User: The target is a bacterial nucleotidyltransferase domain-containing protein.

Target sequence: MVDATVMSAIRAYLDQVREAGIHVSRAVLFGSHARGQGGPDSDIDLVVIAPEFDPRPDRELVRRLWRVRATSDSRIEPIAAGVRQWEREDGSALLELARREGVEVG

Starting nanobody, numbered sequentially along the chain: QVQLVESGGGLVQVGGSLRLSCVVSGSTFNDYGVGWYRQAPGKRREMVADIWWDGETGYAGSVKGRFTISRDNAKKTSYLQMNNVKPEDTGVYYCRLLDYLGYWGQGTQVTVSS

A model of the two together, with the target as the first chain:
């Protein structure tokens, strides 16, 4: 079970990402917190899925994701994925790991 | 394949200065931000400063006014100028491309001696 304070941090981050103009359709937590092994200092590995990231994220959108984490929770390690990219089940080993063991959180 | 190599670390006295370099190869360096992070023993790796392709910068509060990040796009290099260093600045310093996949360097040790 994902810790309630981690879920709160993720929700606040995603709200700010949406306020910054990115239409987040889904978000997937993976890594130690998704496995129930995260501590208070563990990274929050988060795939942010939005149509603006298809076929690949523009560099301004990537900067926006990183800027939002700076004003919310610095543990968050955002990974941008397009909606079609996420659904294809191909691509990076990191996204495949997130698909296999991740927990949808937004 | 992207590769990042940090250099310039070493021993520095409290109040002194040190300049770190991060050379990036095999990438479109000019399209992405560069972040500098540090990790002290027993602590989480934390962002220190970042710089984007257009020169926009950001700093952690603990280093603002003391550290300056810069980049030379022709040399695909970022610099971190550390001035007026303090014991809490001791740690391994890493550079990172702030792309959608987040590539890291191997790190360079900075030790601040009293």

All structures and binding outcomes here are computed, and none has been checked by experiment.

Is E56Y/G58Y/R96L likely to make the binder stickier? In its CDR2, Glu56 forms salt bridges with target Arg63 and Arg67, while Gly58 has no steady partner. In CDR3, Arg96 touches target Trp66 and pairs with Glu77.

Reply: No, likely less sticky, so the starting design remains the parent. The mutant has no reliable docked position. Losing charge pairs at two sites may be responsible, but the replacements cannot be judged separately.

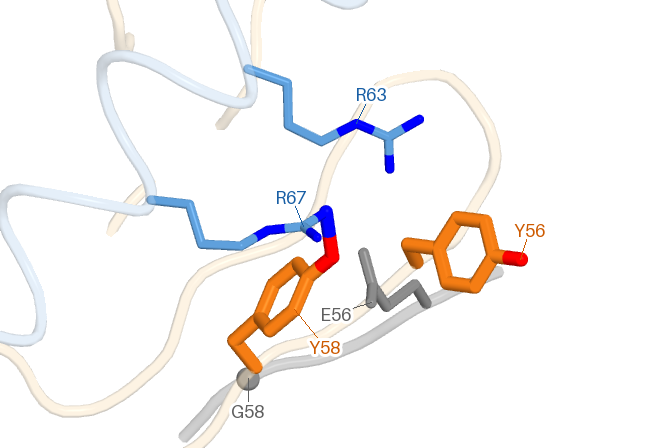
E56Y/G58Y near target Arg63 and Arg67, with old side chains gray, new ones orange and target residues blue. Here and below, any dashes link polar atoms that lie close in one sampled model; the discussion ignores those that don't recur across predictions.

User: Predict the consequence of R96E alone, reversing the charge beside target Trp66 and Glu77.

Reply: Probably stronger engagement, and this becomes the parent. The binder shifts, and Glu96 keeps Trp66 while pairing with target Arg69, despite the like-charged Glu77 nearby. Framework Tyr37 and Arg45 reach target Ser74, and Arg45 also pairs with Asp43, while binder Arg44 leaves Asp41 and Arg75. The gain may come from this repositioning as much as from the new charge.

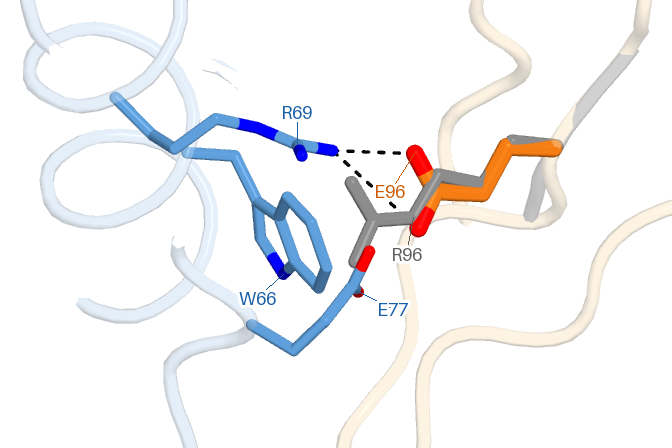
R96E with target Trp66, Arg69 and Glu77, the old binder overlaid on the new pose.

User: Does W52E/D54K/G102R improve predicted binding? In CDR2, Trp52 lies against target Arg63, Trp66 and Arg67, and Asp54 pairs with Arg63. CDR3's Gly102 grazes target Trp66 and Glu77.

Reply: No, predicted binding is far worse, with no dependable pose. Plausibly, removing a broad ring and putting lysine beside arginine both suit this positively charged helix poorly.

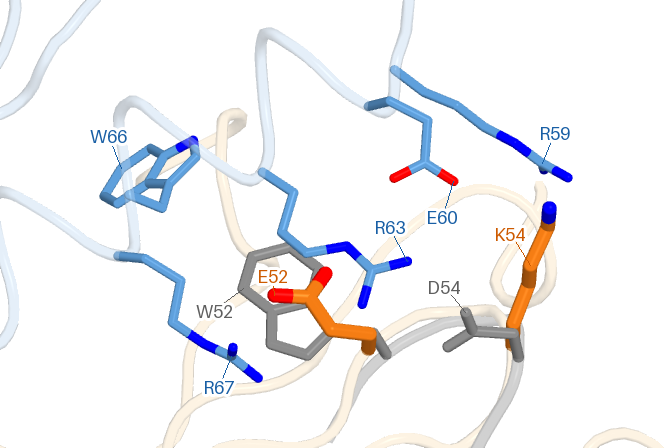
W52E/D54K overlaid on the parent's pose, near target Arg63, Trp66 and Arg67.

User: Is D99N likely to make it stickier? The backbone of CDR3's Asp99 hydrogen-bonds to target Trp66.

Reply: No, likely less sticky. Asn99 touches target Val62 instead. Binder Arg44 regains target Arg75, but the binder's Asp31, Trp52 and Tyr100 lose links to target Arg59, Arg67 and Pro57, respectively. In this parent, those scattered losses seem to outweigh the gains.

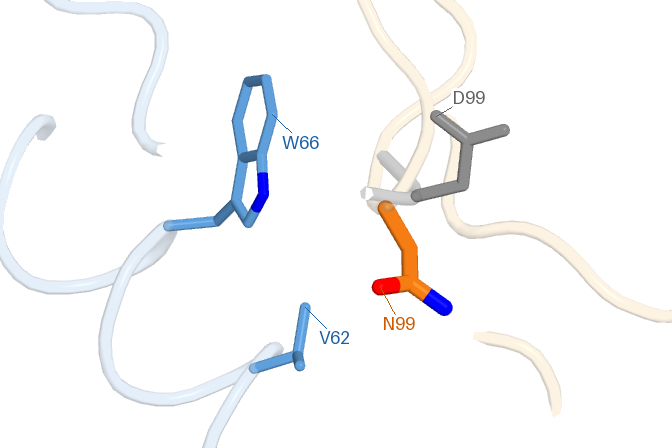
D99N with target Val62 and Trp66.

User: Predict the consequence of L98M/L101I/G102R, all in CDR3. Leu98 rests on target Trp66, Leu101 meets target Leu94, and Gly102 skims Trp66 and Glu77.

Reply: Probably weaker engagement, and no convincing complex emerges. Both mutants containing G102R have fared poorly, so a bulky cation may not fit there, though neither isolates it.

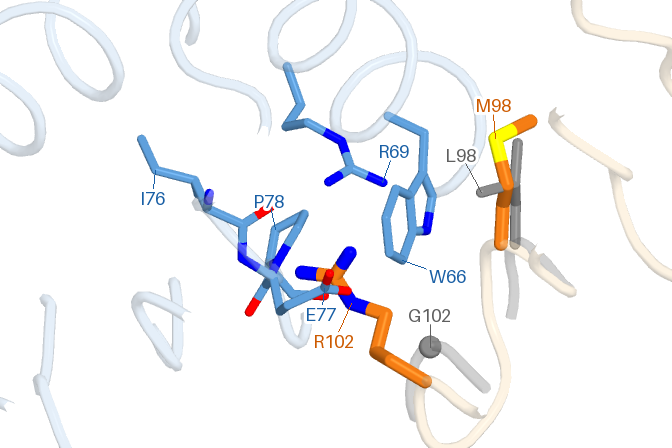
G102R and L98M overlaid on the parent's pose, near target Trp66, Arg69 and Glu77.

User: Does W52F/L98K/Y100H improve predicted binding? Trp52 covers target Arg63, Trp66 and Arg67, and Leu98 also touches Trp66. CDR3's Tyr100 contacts target Val62 and Pro57, hydrogen-bonding to the latter's backbone.

Reply: No, predicted binding worsens. Phe52 keeps the arginines but misses Trp66. Lys98 contacts Trp66 and bonds to it through the backbone, but sits near the like charge of target Arg69. His100 keeps Pro57 contact, trading Tyr100's other links for a backbone bond with target Ala80, and binder Tyr37 leaves Ser74. Any of these could contribute.

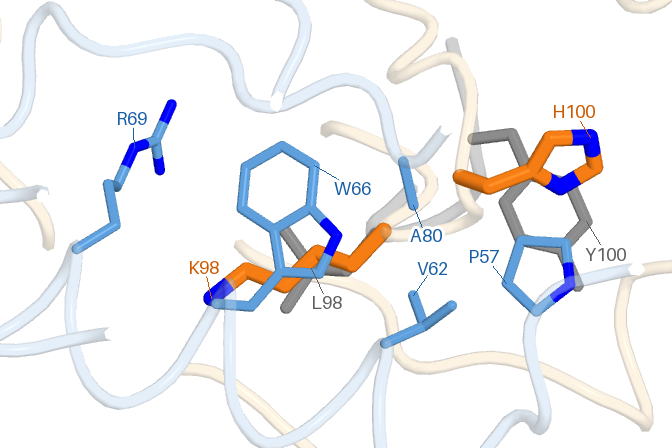
Y100H and L98K with target Pro57, Trp66, Arg69 and Ala80.

User: Is W53Y/L98F/L101Y likely to make it stickier? CDR2's Trp53 spans target Arg59, Glu60 and Arg63, while Leu98 meets target Trp66 and Leu101 meets target Leu94.

Reply: No, likely less sticky. Tyr53 hydrogen-bonds to Glu60 and the Arg59 backbone but loses Arg63. Phe98 keeps Trp66, and Tyr101 keeps Leu94 while adding target Ile79 and a hydrogen bond to Ser92. The contacts do not readily explain the decline, although tryptophan's wider face at 53 may matter.

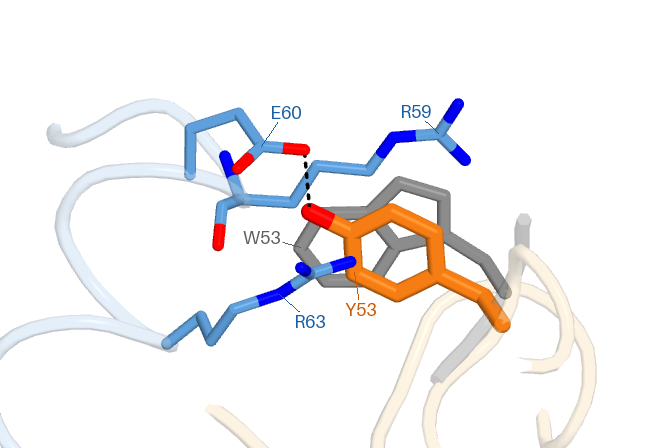
W53Y with target Arg59, Glu60 and Arg63.

User: Predict the consequence of W52Y/E96Q/L98Y. All three old residues touch target Trp66; Trp52 also covers Arg63 and Arg67, and Glu96 pairs with Arg69 near Glu77.

Reply: Probably no change in engagement, so the parent stays. Tyr52 holds only the arginines, Tyr98 keeps Trp66, and binder Asp99 loses its bond to it. Gln96 stays on Trp66 and hydrogen-bonds to both Arg69 and Glu77. A neutral amide may suit that mixed-charge spot enough to offset the losses.

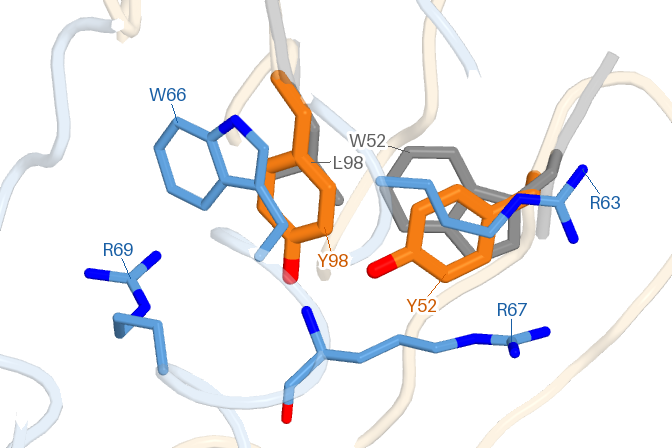
W52Y/L98Y with target Arg63, Trp66, Arg67 and Arg69.

User: Does N30S/L98K/D99N improve predicted binding? CDR1's Asn30 only brushes target Arg59, while Leu98 leans on target Trp66 and Asp99 bonds to it through the backbone.

Reply: Yes, predicted binding improves, making this the parent. The binder repositions: Ser30's backbone bonds to Arg59, Lys98 lies against Trp66, and Asn99 nestles among target Val62, Ile79 and Ala80, hydrogen-bonding to Ala80's backbone. Binder Leu101 gains target Leu95, while links to target Ser74 and binder Asp50's salt bridge with Arg67 disappear. D99N alone was unfavorable, so the replacements probably depend on one another.

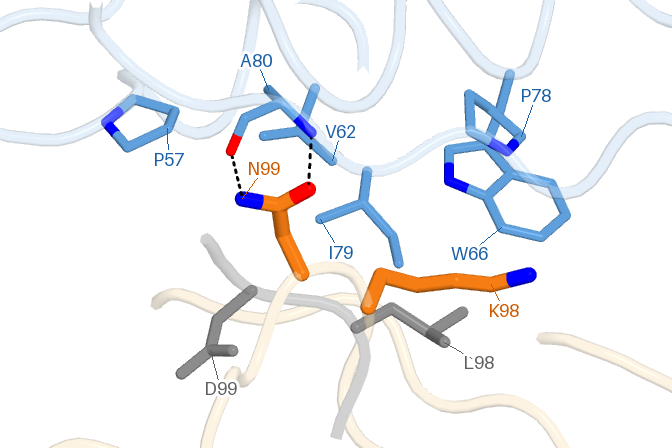
D99N and L98K with target Val62, Trp66, Ile79 and Ala80, the old binder overlaid on the new pose.

User: Is T28D likely to make it stickier? CDR1's Thr28 has no consistent target contact.

Reply: No, likely much less sticky. Asp28 finds no partner either, and binder Asn99 loses its packing against target Ala80. That hardly explains so large a drop; an indirect effect on loop shape is possible.

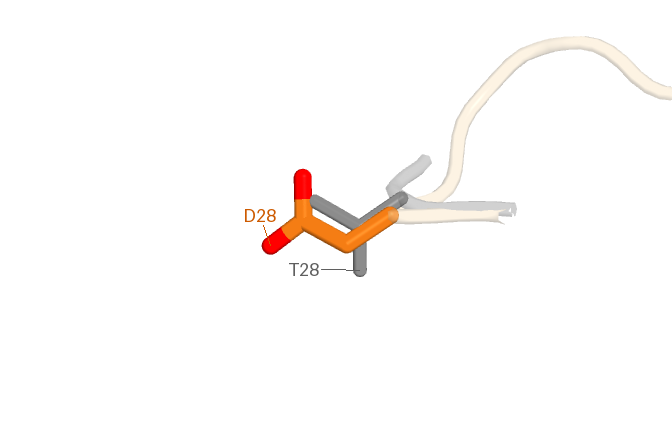
T28D, the old binder overlaid on the new pose, with no target residue close enough to draw.

User: Predict the consequence of E96R/K98I/N99D. Glu96 now lacks a steady partner, Lys98 touches target Trp66, and Asn99 contacts target Val62, Ile79 and Ala80.

Reply: Probably weaker engagement. Arg96 just grazes target Glu77, and Ile98 keeps Trp66. Asp99 retains Val62 and the bond to Ala80's backbone, but no longer fits against Ile79 and Ala80. In this pose, a charge may be less welcome than an amide among those nonpolar residues.

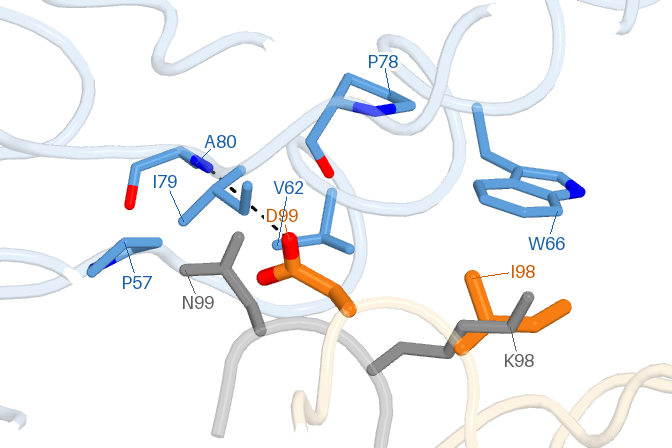
N99D and K98I with target Val62, Trp66, Ile79 and Ala80.

User: Does E56D/G58N/E96R improve predicted binding? Glu56 pairs with target Arg63 and Arg67, while Gly58 and Glu96 have no lasting contacts.

Reply: Yes, predicted binding improves, and this mutant becomes the parent. The shorter Asp56 pairs only with Arg67, Asn58 has no steady partner, and Arg96 brushes target Leu94. These contacts do not explain the gain, and no single replacement can take the credit. Glu96 had already lost its salt bridge, so giving it up probably costs little.

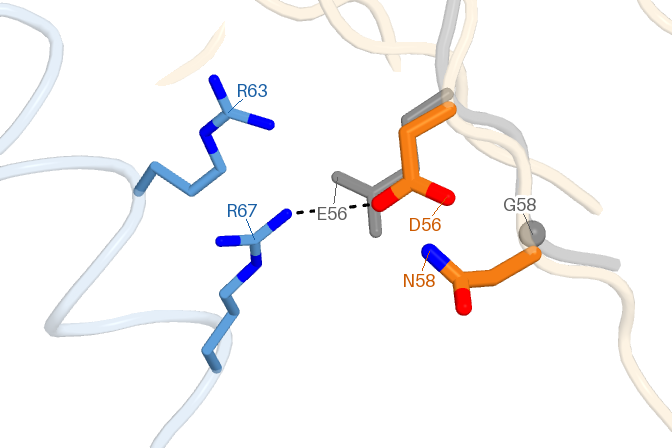
E56D/G58N near target Arg63 and Arg67.

User: Is D56L/R96S/Y103F likely to make it stickier? Asp56 pairs with target Arg67, Arg96 skims target Leu94, and CDR3's Tyr103 rests against target Ala93 and Leu94.

Reply: No, likely far less sticky, with no trustworthy pose. Leucine cannot form the salt bridge to Arg67, which is one plausible cause, though the other replacements may contribute.

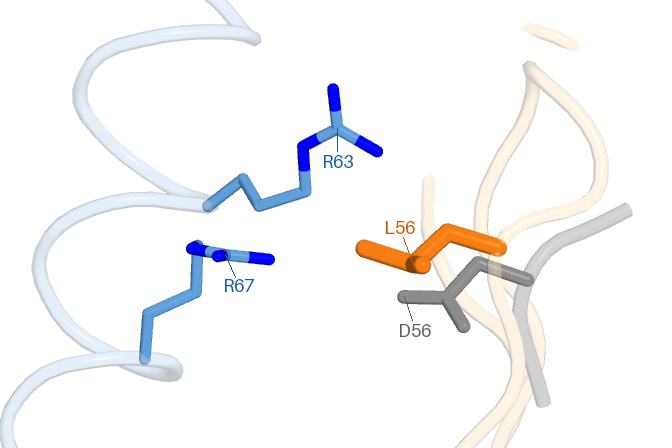
D56L near target Arg63 and Arg67.

User: Predict the consequence of D56W/L101F/Y103D. Asp56 pairs with target Arg67 and Tyr103 covers target Ala93 and Leu94. Leu101 touches target Ser92 and Leu95 and makes backbone hydrogen bonds with Ala93 and Leu94.

Reply: Probably much weaker engagement, and the mutant finds no settled position. It removes the acid facing Arg67 and puts one beside a nonpolar patch, so both regions may suffer.

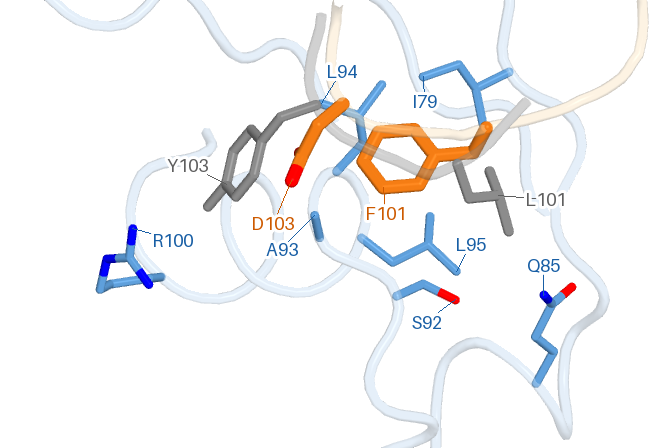
L101F/Y103D overlaid on the parent's pose, near target Ser92, Ala93, Leu94 and Leu95.

User: Does T28S/K98L/N99D improve predicted binding? Thr28 has no steady partner, Lys98 lies on target Trp66, and Asn99 touches target Val62 and Ala80, bonding to the latter's backbone.

Reply: No, predicted binding is far worse. The pose shifts, Ser28 stays unpartnered, Leu98 keeps Trp66, and Asp99 bonds to Trp66 instead of Ala80. Binder Arg96 regains Trp66 and Glu77, and Arg44 regains Arg75, but binder Ser30, Tyr37 and Met47 lose target Arg59, Glu77 and Trp66, respectively. The binder seems to slide back toward its starting arrangement.

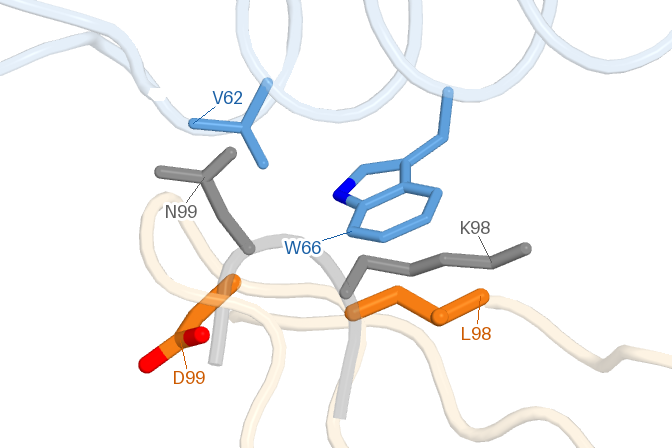
N99D and K98L with target Val62 and Trp66, the old binder overlaid on the new pose.

User: Is N58G/K98L/N99D likely to make it stickier? Asn58 has no regular partner, Lys98 meets target Trp66, and Asn99 holds target Val62 and Ala80.

Reply: No, likely much less sticky. The binder moves again, with Gly58 unpartnered, Leu98 on Trp66 and Asp99 only grazing Val62 and Trp66. Binder Arg96 returns to Trp66 and Glu77, but Ser30 and Met47 lose their holds, and Leu101 loses its bond with target Ala93. The shared K98L/N99D pair is the likely cause.

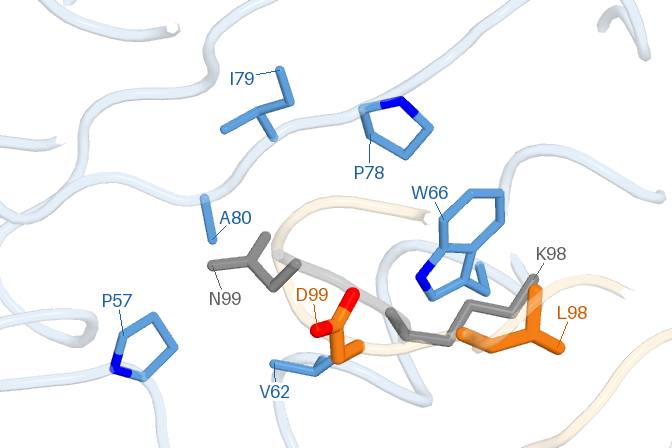
N99D and K98L with target Val62, Trp66 and Ala80.

User: Predict the consequence of D56S/L101W/Y103N. Asp56 pairs with target Arg67, while Leu101 and Tyr103 together grip the target's Ser92 to Leu95 stretch.

Reply: Probably much weaker engagement. Ser56 hydrogen-bonds to target Arg63 instead, Trp101 touches target Ile79 and Leu94 without the backbone bonds, and Asn103 has no stable contact. Binder Ser30 also loses Arg59. Extra bulk at 101 apparently cannot make up for the lost salt bridge and close fit.

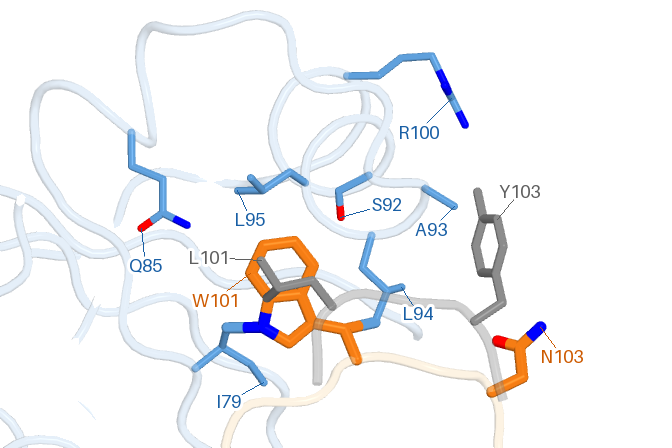
L101W/Y103N with target Ile79, Ser92, Ala93, Leu94 and Leu95.

User: Does T28A/K98L/N99D improve predicted binding? Thr28 is unpartnered, Lys98 contacts target Trp66, and Asn99 sits against target Val62 and Ala80.

Reply: No, predicted binding is far worse. In a shifted pose, Ala28 has no steady contact, Leu98 keeps Trp66, and Asp99 swaps Ala80 for a backbone bond to Trp66. Binder Arg96 pairs with Glu77, while Ser30, Tyr37 and Arg44 lose hydrogen bonds to target Arg59, Glu77 and Asp41. Every mutant with K98L/N99D drops sharply, suggesting that Lys98 and Asn99 together support the parent's pose.

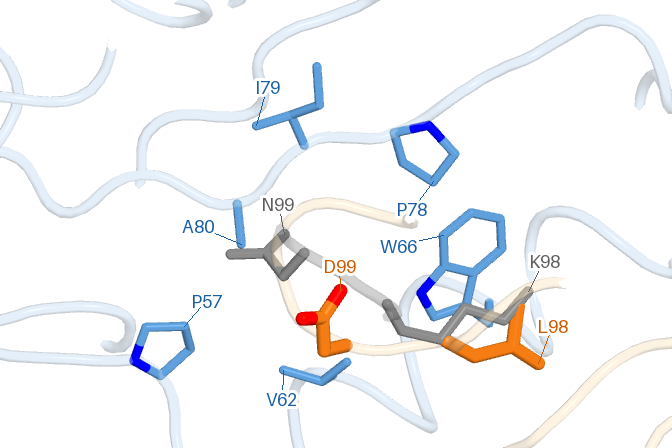
N99D and K98L beside target Val62, Trp66, Ile79 and Ala80.

User: Which design is best overall, and what does this target want?

Reply: The best is the parent produced by E56D/G58N/E96R. It differs from the start by N30S/E56D/G58N/L98K/D99N, with position 96 back to arginine, and has a confidently modelled interface and far better predicted binding.

Final sequence: QVQLVESGGGLVQVGGSLRLSCVVSGSTFSDYGVGWYRQAPGKRREMVADIWWDGDTNYAGSVKGRFTISRDNAKKTSYLQMNNVKPEDTGVYYCRLKNYLGYWGQGTQVTVSS

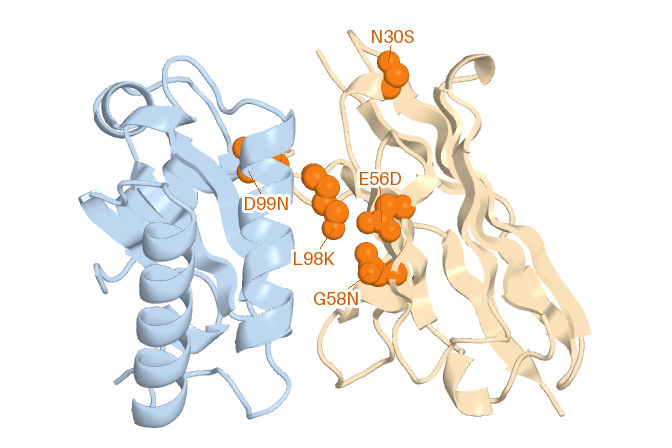
The final complex, with the target pale blue, the binder pale orange and side chains differing from the start as orange spheres.

The predictions favor acids and broad aromatic rings against the target's arginine-rich helix. Binder Asp31, Asp54 and Asp56 pair with target Arg59, Arg63 and Arg67, while Trp52 and Trp53 cover the helix and Ser30's backbone bonds to Arg59. In CDR3, they favor Lys98 on target Trp66 together with neutral Asn99 at Val62 and Ala80, plus hydrophobic Leu101 and Tyr103 along target Ser92 to Leu95. Framework Tyr37, Arg44 and Met47 add contacts with target Glu77, the Asp41 loop and Trp66. The preferred charge at binder position 96 seems to depend on the pose.

They disfavor aspartate at 28, even though it lies outside the contacts, and restoring Leu98 with Asp99. On evidence from combined replacements only, they also argue against removing the acids at 54 or 56, arginine at 102, large rings at 101 and small polar residues at 103.